# Reading an Antibody Interface on SdhE, One Variant at a Time

Target, FAD assembly factor SdhE: MREMREMREQREDDRQYDRVLWRSRRGMLELDLVLVDFARARYALLPCVEQAAYRGLLDQDDWTVWDWLQRRATPPAAYAAIVESIVAFVADGVHQRRE

Starting design, an antibody Fv with its heavy and light variable domains: VH: EVQLQESGPSLVKPSQTLSLTCSVTGDRITGYTVSWIRKFPGNKLEYMGYIDYDGDTYYHPSLKSRISITRDTSKNQHYLQLSSVTTEDTATYYCANHKQFYWGEGTLVTVSA VL: DIVLTQSPATLSVTPGDSVSLSCRASQSVYDDLHWYQQKSHESPRLLIKYSSKLASGIPSRFSGSGSGTDFTLSINSVETEDFGMYFCQQDAYPQLTFGGGTKLEIK

Predicted complex (target, then binder):
Amino acid sequence: MREMREMREQREDDRQYDRVLWRSRRGMLELDLVLVDFARARYALLPCVEQAAYRGLLDQDDWTVWDWLQRRATPPAAYAAIVESIVAFVADGVHQRRE
Amino acid sequence: EVQLQESGPSLVKPSQTLSLTCSVTGDRITGYTVSWIRKFPGNKLEYMGYIDYDGDTYYHPSLKSRISITRDTSKNQHYLQLSSVTTEDTATYYCANHKQFYWGEGTLVTVSA
Amino acid sequence: DIVLTQSPATLSVTPGDSVSLSCRASQSVYDDLHWYQQKSHESPRLLIKYSSKLASGIPSRFSGSGSGTDFTLSINSVETEDFGMYFCQQDAYPQLTFGGGTKLEIK
Repeated sequence: MREMREMREQREDDRQYDRVLWRSRRGMLELDLVLVDFARARYALLPCVEQAAYRGLLDQDDWTVWDWLQRRATPPAAYAAIVESIVAFVADGVHQRRE
Repeated sequence: EVQLQESGPSLVKPSQTLSLTCSVTGDRITGYTVSWIRKFPGNKLEYMGYIDYDGDTYYHPSLKSRISITRDTSKNQHYLQLSSVTTEDTATYYCANHKQFYWGEGTLVTVSA
Repeated sequence: DIVLTQSPATLSVTPGDSVSLSCRASQSVYDDLHWYQQKSHESPRLLIKYSSKLASGIPSRFSGSGSGTDFTLSINSVETEDFGMYFCQQDAYPQLTFGGGTKLEIK
């Protein structure tokens, strides 16, 4: 009983993750370079509230998200933390590639 | 805002190659993926393929032997070539960015002897 | 290919009627199902993205619902400008597909 419930929860998480990866590729080069790598490396490690925030971010228009990531506009409070996490990931990824 | 506009000949003879150009304009035109879609008489839509911003292509398997999608990034232009056309290729052709929901105005191409 | 089957093929209504259009996918497309309107001689116009999200500038009489394989576009109180073709489209997979369309016409 417990093992079957855990397997069902794992399968639902895996489907959600696959969908997030798919939706992270927007067809806009600048955004895809950031979102696809972030989703692959960090999404599963985020707290549930930030996972929900990331999924909500994917419903936003691409230029809106890009302007938030580039500091050209302030994200709504609901997305402020996830936007900061993505920006930090990009900065960390640049250091990793140099080494 | 991004604008897409198709151009090319409106009449092509059977067995020839259909060639169309998509021009992308606007104040945020960089790194775009461009798709080609066509609407047949009878209002059926068919996704044909796309070229990514890095030059990689994906073609619908039913068209793979006849289709070529290319681009010139210096001109912000994307090109569709469909070889060995028949009258069944008569359609309105659109270029689009399907992920960002932008569509061109479309151009009717008639394949007729 | 993921087949999207739209029904009915034609729907004849009087302005003021409320209607629902169906789109069924041959396998799960999650929420990656979008609805377009296309009037004669125009490009497709996005109405609903991701099953239920109203696109910018679209009147609130349009709504969408569903997930997985069964999706519905609803128009509450059809107006004369709503007559035309309606298509569903999925992008859950690299092979994008469109439904066959529903023609909304005046009775």

## The site and the starting interface

SdhE is a small bacterial protein that helps attach the FAD cofactor to succinate dehydrogenase. Binder residues carry the prefix H: or L: for their chain; residues without a prefix belong to the target. Numbering simply counts along each chain shown, so it differs from the usual antibody schemes.

The site combines helices with the loop R25–M28. It is rich in charge: R15, R19, R23, R25 and R26 are basic, while E12, E30, D32, D59 and D62 are acidic. Between them lie W22, L29, L33 and V36, which offer hydrophobic surface.

In the starting model the heavy chain covers the loop and its surroundings. H:Y53 packs on G27, L29 and D32, H:D52 forms a salt bridge with R25, and H:K99 lies against R26. The light chain faces the arginine-bearing helix, where L:D31 pairs with R19, L:D32 pairs with R23, and L:P94 packs on W22.

Everything here is computed: a model predicts the structures, and a score of the predicted interface, not a laboratory measurement, decides how each variant fares. Each variant is compared with the parent, the best design so far.

## L:A92D

L:A92 sits in CDR-L3, where its small side chain only grazes W22. The replacement introduces a negative charge.

The variant is predicted to be tolerated, with affinity about unchanged, and the parent stays as it was. L:D92 still only grazes W22. Nearby, L:Y93 now packs on that tryptophan while L:P94 no longer does. This exchange of one neighbor for another is probably why little changes overall.

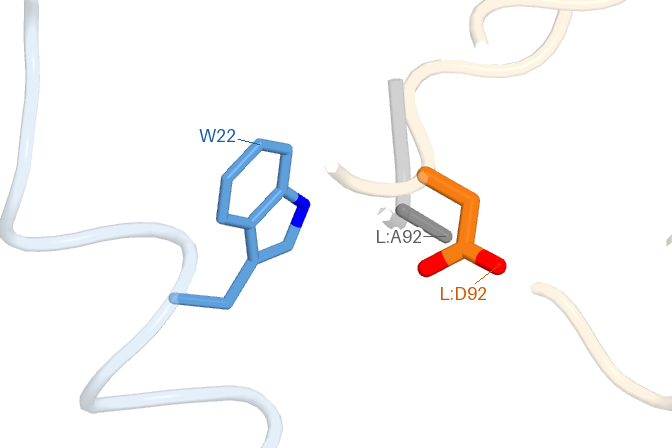
L:A92D beside target residue W22, with the old side chain in gray, the new one in orange and the target in blue. Each close-up shows one of several predicted models, with close polar atoms joined by dashes; a bond that most other predictions lack is treated as absent in the text.

## L:Y30F

L:Y30, in CDR-L1, packs on R19. The replacement keeps the aromatic ring and removes its hydroxyl group.

This variant comes out ahead in the prediction and becomes the new parent. L:F30 packs on R15 and Q16 as well as R19. A likely reason is that the less polar ring settles more easily against the long side chains of this helix.

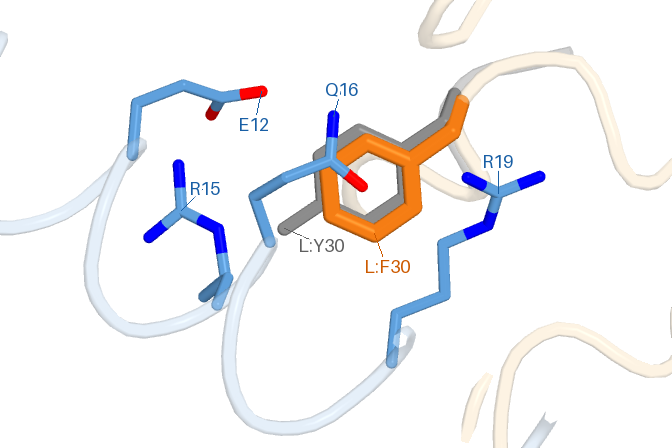
L:Y30F near target residues E12, R15, Q16 and R19, with the old binder laid onto the new pose.

## H:I29L + H:T33I + L:D91E + L:A92M

Two replacements fall in CDR-H1 and two in CDR-L3. H:I29 has no steady target contact, and H:T33 only grazes G27. L:D91 forms a hydrogen bond to W22 through its own backbone, and L:A92 lightly touches R19 and W22.

Predicted affinity increases, and all four replacements are carried forward. H:I33 now packs on G27 and shares a backbone-to-backbone hydrogen bond with it. L:E91 keeps its backbone bond and also packs on W22, while L:M92 packs on R15 and R19. H:L29 still has no steady contact. The larger side chains at H:33, L:91 and L:92 plausibly help by covering more surface, but the four replacements are tested only together.

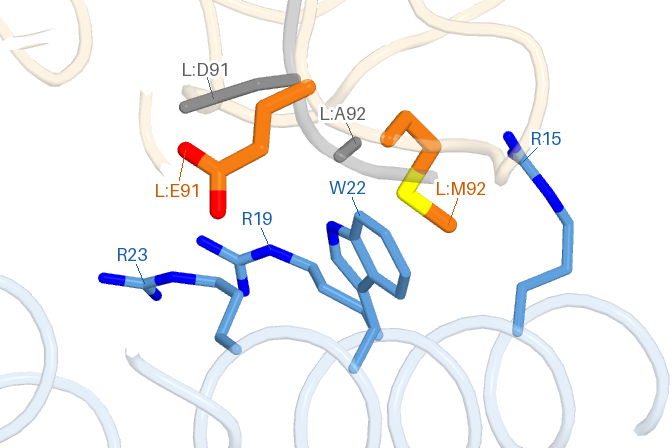
L:D91E and L:A92M near target residues R15, R19, W22 and R23.

## H:R28M

H:R28 is in CDR-H1 and packs on W63 in the parent. Methionine is also long and flexible, but it carries no charge.

The variant falls behind in the prediction, so arginine stays. H:M28 leaves W63 and packs on M28 of the target instead. Hydrophobic contact alone does not seem to make up for the arginine, perhaps because its positive charge suits the acidic residues of this target.

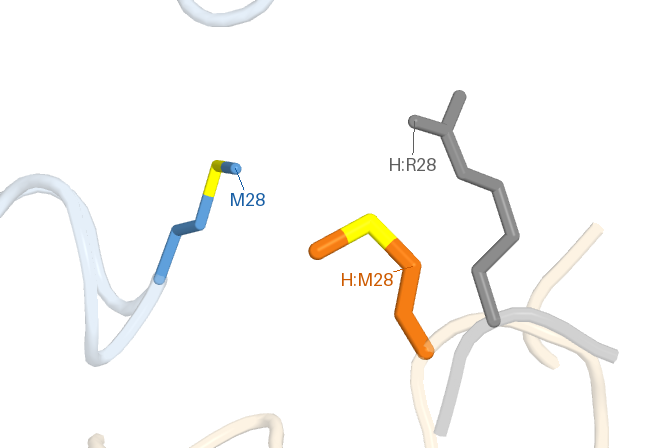
H:R28M near target residue M28, with the old binder laid onto the new pose.

## L:S28R + L:F30M + L:K53M + L:Y93F

All four replacements are in the light chain. L:S28 bonds to R15 through its backbone, L:F30 packs on R15, Q16 and R19, and L:K53 packs on D59. L:Y93 has no steady contact.

Predicted affinity decreases, and none of the four is kept. L:R28 has no steady contact, L:M30 packs on R19 alone, and L:M53 only grazes D59, although L:F93 gains packing on W22. One plausible factor is the added positive charge at L:28, close to an arginine-rich helix. The combined test cannot assign the loss to any one replacement.

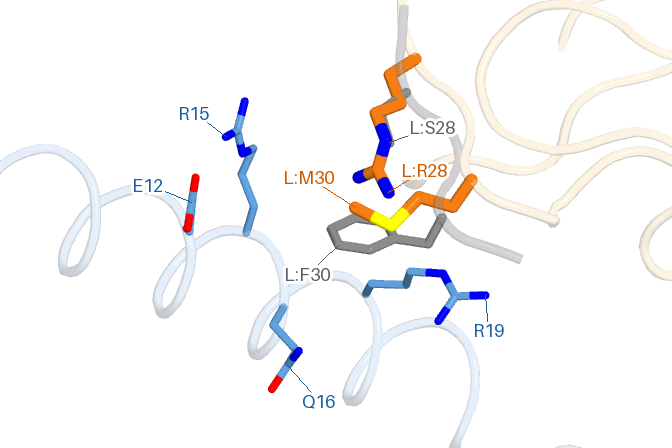
L:S28R and L:F30M near target residues E12, R15, Q16 and R19.

## H:K99N

H:K99, in CDR-H3, packs on R26, and its side chain hydrogen-bonds to the backbone of W22 and R25. Asparagine is polar too, but shorter and uncharged.

This replacement is predicted to be damaging, and the parent stands. H:N99 only grazes R26 and D62, and the bonds to W22 and R25 are gone. The shorter side chain probably cannot reach what lysine reaches.

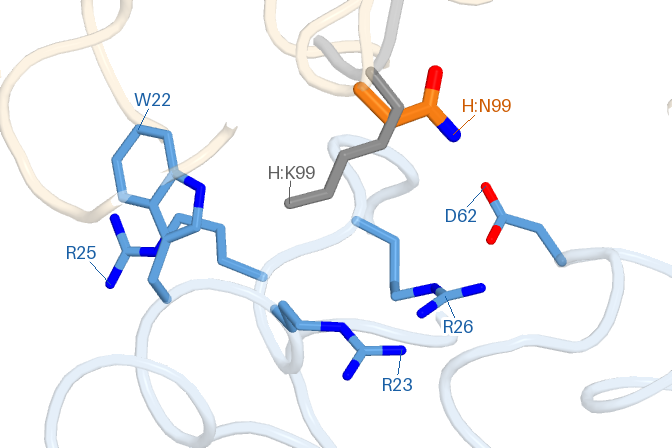
H:K99N near target residues W22, R23, R25, R26 and D62.

## H:I33L + L:D32E + L:Y50F + L:L96Y

Each of these replacements is fairly conservative or keeps a large side chain. H:I33 packs on G27 and bonds to it backbone to backbone. L:D32 forms salt bridges with R19 and R23, L:Y50 packs on R23 and D59, and L:L96 packs on W22.

The variant comes out far behind, and the parent is unchanged. The model does not settle on a trustworthy arrangement of the complex, so there are no new contacts to interpret. The result warns against this combination without showing which replacement is at fault.

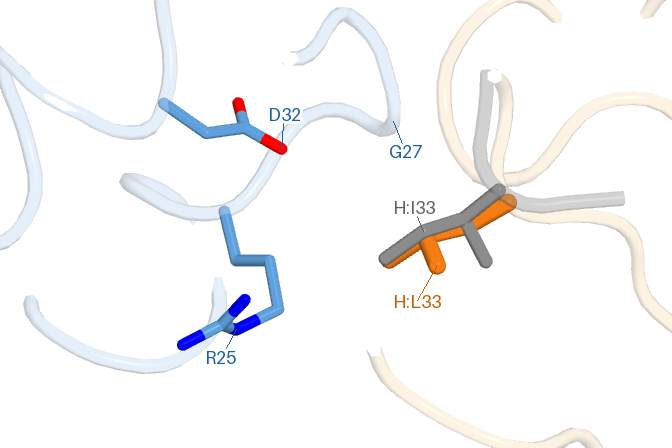
H:I33L near target residues R25, G27 and D32.

## H:K99E

This variant returns to H:K99, with its packing on R26 and its side-chain bonds to the backbone of W22 and R25. Glutamate reverses the charge. With R25 and R26 close by, an acid might look attractive.

The prediction is strongly unfavorable, and lysine stays. The complex is again modelled without confidence, so its contacts cannot explain the loss. At most, one can infer that an acid does not replace lysine's long, positively charged side chain here, even beside arginines.

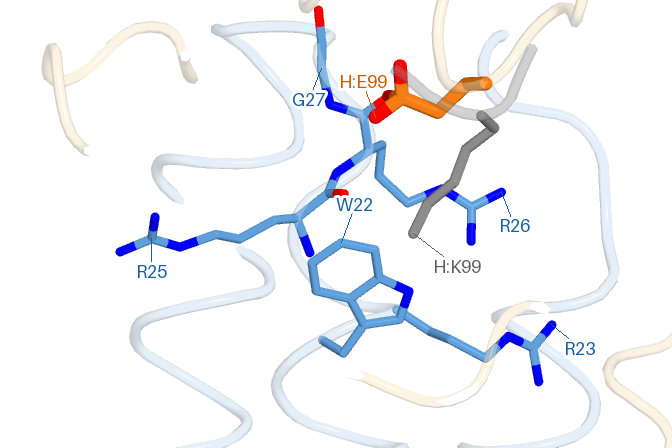
H:K99E near target residues W22, R23, R25, R26 and G27.

## H:R28N + H:Y32F + L:Y50G + L:K53L

H:R28 packs on W63, and H:Y32 just grazes G27. L:Y50 packs on R23 and D59, and L:K53 packs on D59.

Predicted affinity drops sharply, and the parent keeps all four of its residues. H:N28 makes only slight contact with M28 and W63, and H:F32 still grazes G27. L:G50 loses the packing on R23, while L:L53 continues to pack on D59. Having no side chain, glycine offers little to the surface, which may contribute, but the four effects are not separated.

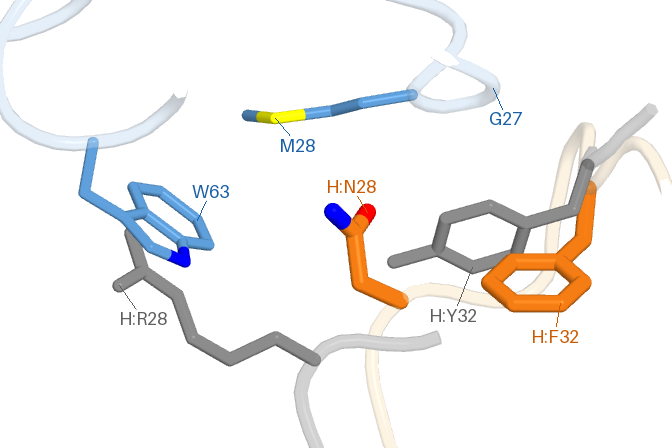
H:R28N and H:Y32F near target residues G27, M28 and W63, with the old binder laid onto the new pose.

## H:I33A

H:I33 packs on G27 and shares a backbone-to-backbone hydrogen bond with it. Alanine is also hydrophobic, but much smaller.

The single replacement is predicted to be severely damaging, so isoleucine remains. H:A33 keeps both the bond and the packing on G27. Elsewhere, H:K99 loses its bond to the backbone of W22, L:F30 loses its packing on Q16, and H:Y53 gains packing on M28. The smaller side chain may fill its surroundings less well, though the contacts only partly explain so large a drop.

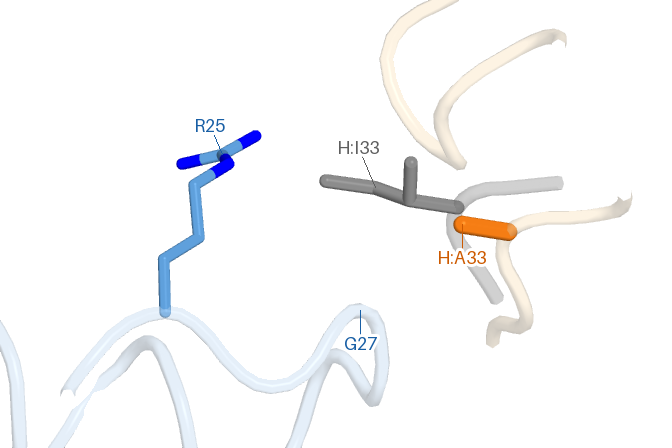
H:I33A near target residues R25 and G27.

## H:Y53G + H:K99Y + L:K49D + L:Y93F

H:Y53, in CDR-H2, packs on L29 and D32, and its side chain bonds to D32 and to the backbone of G27, M28 and L29. H:K99 makes its usual contacts with W22, R25 and R26. L:K49, a framework residue, forms a salt bridge with D61, and L:Y93 has no steady contact.

The variant is far worse in the prediction, and nothing is carried forward. No reliable pose emerges. Turning L:K49 into an acid would set like charges against each other at D61, a reasonable suspicion, but the other replacements may matter as much.

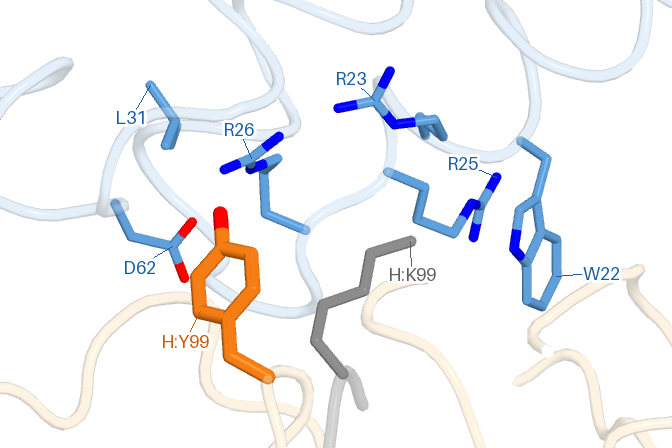
H:K99Y near target residues W22, R23, R25, R26, L31 and D62, with the variant laid onto the earlier design's pose.

## H:H98L

H:H98, in CDR-H3, packs on W22, R26 and G27. Leucine exchanges a polar aromatic ring for a hydrophobic side chain.

Predicted affinity increases by a large margin, and H:H98L joins the parent. Curiously, H:L98 has no steady target contact, and H:I33 loses its packing on G27. The gains appear elsewhere: H:Y53 bonds to the backbone of D32, and H:D56 forms a salt bridge with R25. These may account for part of the improvement, but H:D52 also ends up close to D32, an unfavorable meeting of like charges. The contacts leave much unexplained.

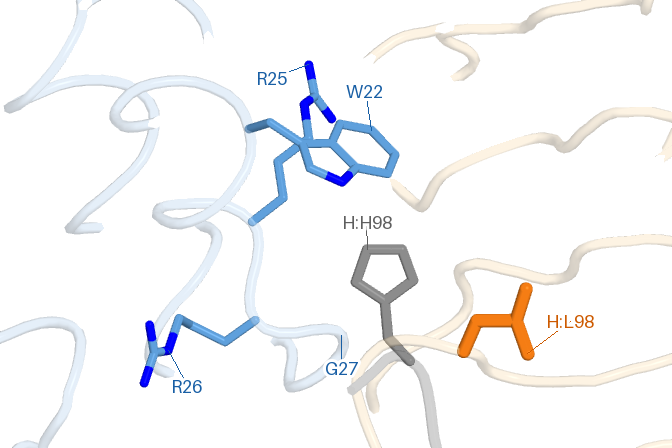
H:H98L near target residues W22, R25, R26 and G27.

## H:R28I

In the new parent, H:R28 only grazes E30. Isoleucine is hydrophobic, shorter and uncharged.

The variant comes out behind, and arginine stays once more. H:I28 has no steady contact. H:Y53 loses its bond to D32 and H:D56 its salt bridge with R25, while H:Y32 gains packing on L29 and L:D31 pairs with R19. Losing a positive charge near E30 is a plausible cost.

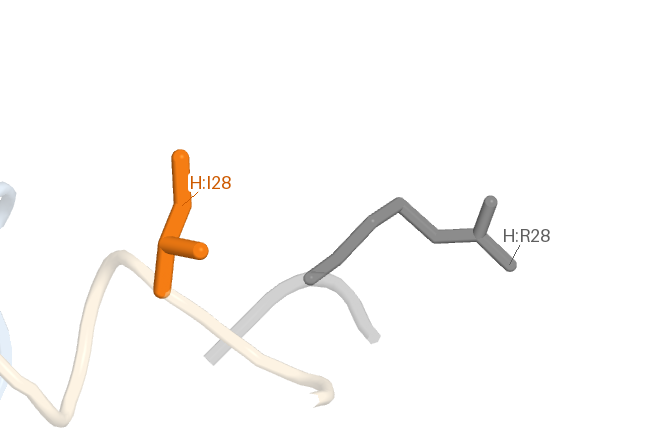
H:R28I, with the old binder laid onto the new pose and no target residue close enough to be drawn.

## H:N97Q + L:F30Y + L:D32Q + L:L96R

The side chain of H:N97 bonds to the backbone of G27. L:F30 packs on R15, Q16 and R19, L:D32 packs on R19 and forms a salt bridge with it, and L:L96 packs on W22.

This combination is predicted to be highly damaging, and the parent holds. The pose shifts: H:Q97 and L:R96 have no steady contact, L:Y30 only grazes R15 and R19, and L:Q32 packs on W22. Glutamine cannot supply the negative charge that pairs with R19, which probably contributes, though the test does not isolate it.

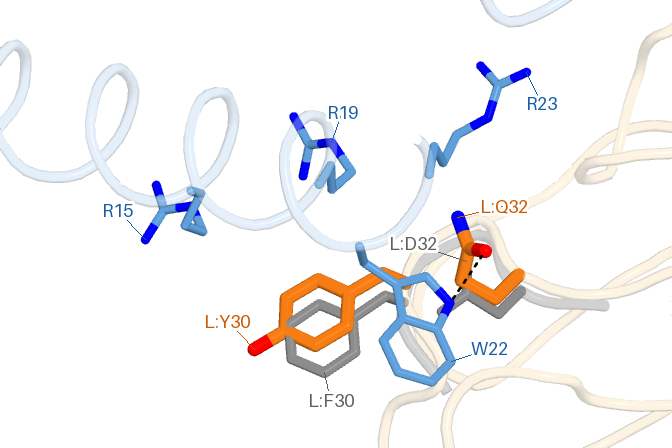
L:F30Y and L:D32Q near target residues R15, R19, W22 and R23, with the old binder laid onto the new pose.

## H:Y53E

H:Y53 packs on L29, D32, L33 and V36, and its side chain bonds to the backbone of D32. Glutamate removes the ring and adds a negative charge.

Predicted affinity decreases, so tyrosine is retained. H:E53 gains a salt bridge with R25, but H:D56 loses its own, and the new acid lies close to D32. Exchanging an aromatic surface for like-charge repulsion is a likely reason.

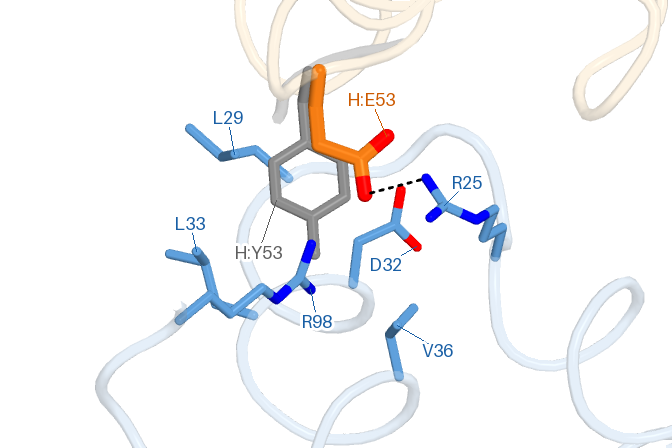
H:Y53E near target residues R25, L29, D32, L33, V36 and R98.

## The final design

The best design overall is the parent that gained H:H98L. It also carries L:Y30F, H:I29L, H:T33I, L:D91E and L:A92M, and it is predicted to be far better than the start.

Final design: VH: EVQLQESGPSLVKPSQTLSLTCSVTGDRLTGYIVSWIRKFPGNKLEYMGYIDYDGDTYYHPSLKSRISITRDTSKNQHYLQLSSVTTEDTATYYCANLKQFYWGEGTLVTVSA VL: DIVLTQSPATLSVTPGDSVSLSCRASQSVFDDLHWYQQKSHESPRLLIKYSSKLASGIPSRFSGSGSGTDFTLSINSVETEDFGMYFCQQEMYPQLTFGGGTKLEIK

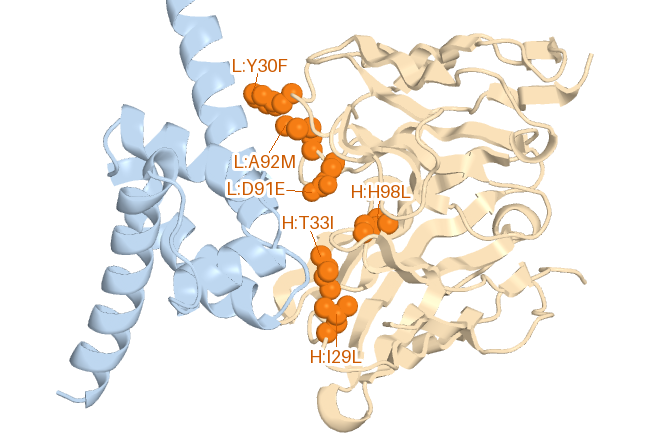
The whole final complex, with the target in pale blue, the binder in pale orange and the side chains that differ from the start as orange spheres.

## What this target wants from a binder

On the heavy chain, the predictions favor an aromatic tyrosine at H:53, over L29, D32, L33 and V36. They favor lysine at H:99, where it reaches the backbone of W22 and R25; asparagine and glutamate each lose when tested alone. Arginine is preferred at H:28 over methionine or isoleucine, even though its contacts are modest. Isoleucine at H:33 clearly beats alanine, and leucine at H:98 beats histidine, for reasons the contacts only partly reveal.

On the light chain, phenylalanine at L:30 suits the helix bearing R15, Q16 and R19, and outperforms tyrosine in a direct comparison. Glutamate at L:91 and methionine at L:92 belong to a successful group, so their separate value is unknown. An acid at L:32 makes sense opposite R19, and aspartate is the safer choice, since glutamate and glutamine appear only in losing groups. The same caution supports keeping L:Y50 and L:L96.

What the predictions advise against is new negative charge near D32, shortening or reversing the charge of H:K99, and trimming H:I33. An acid near an arginine is not automatically an improvement: H:K99E and H:Y53E both lose, despite the basic residues nearby.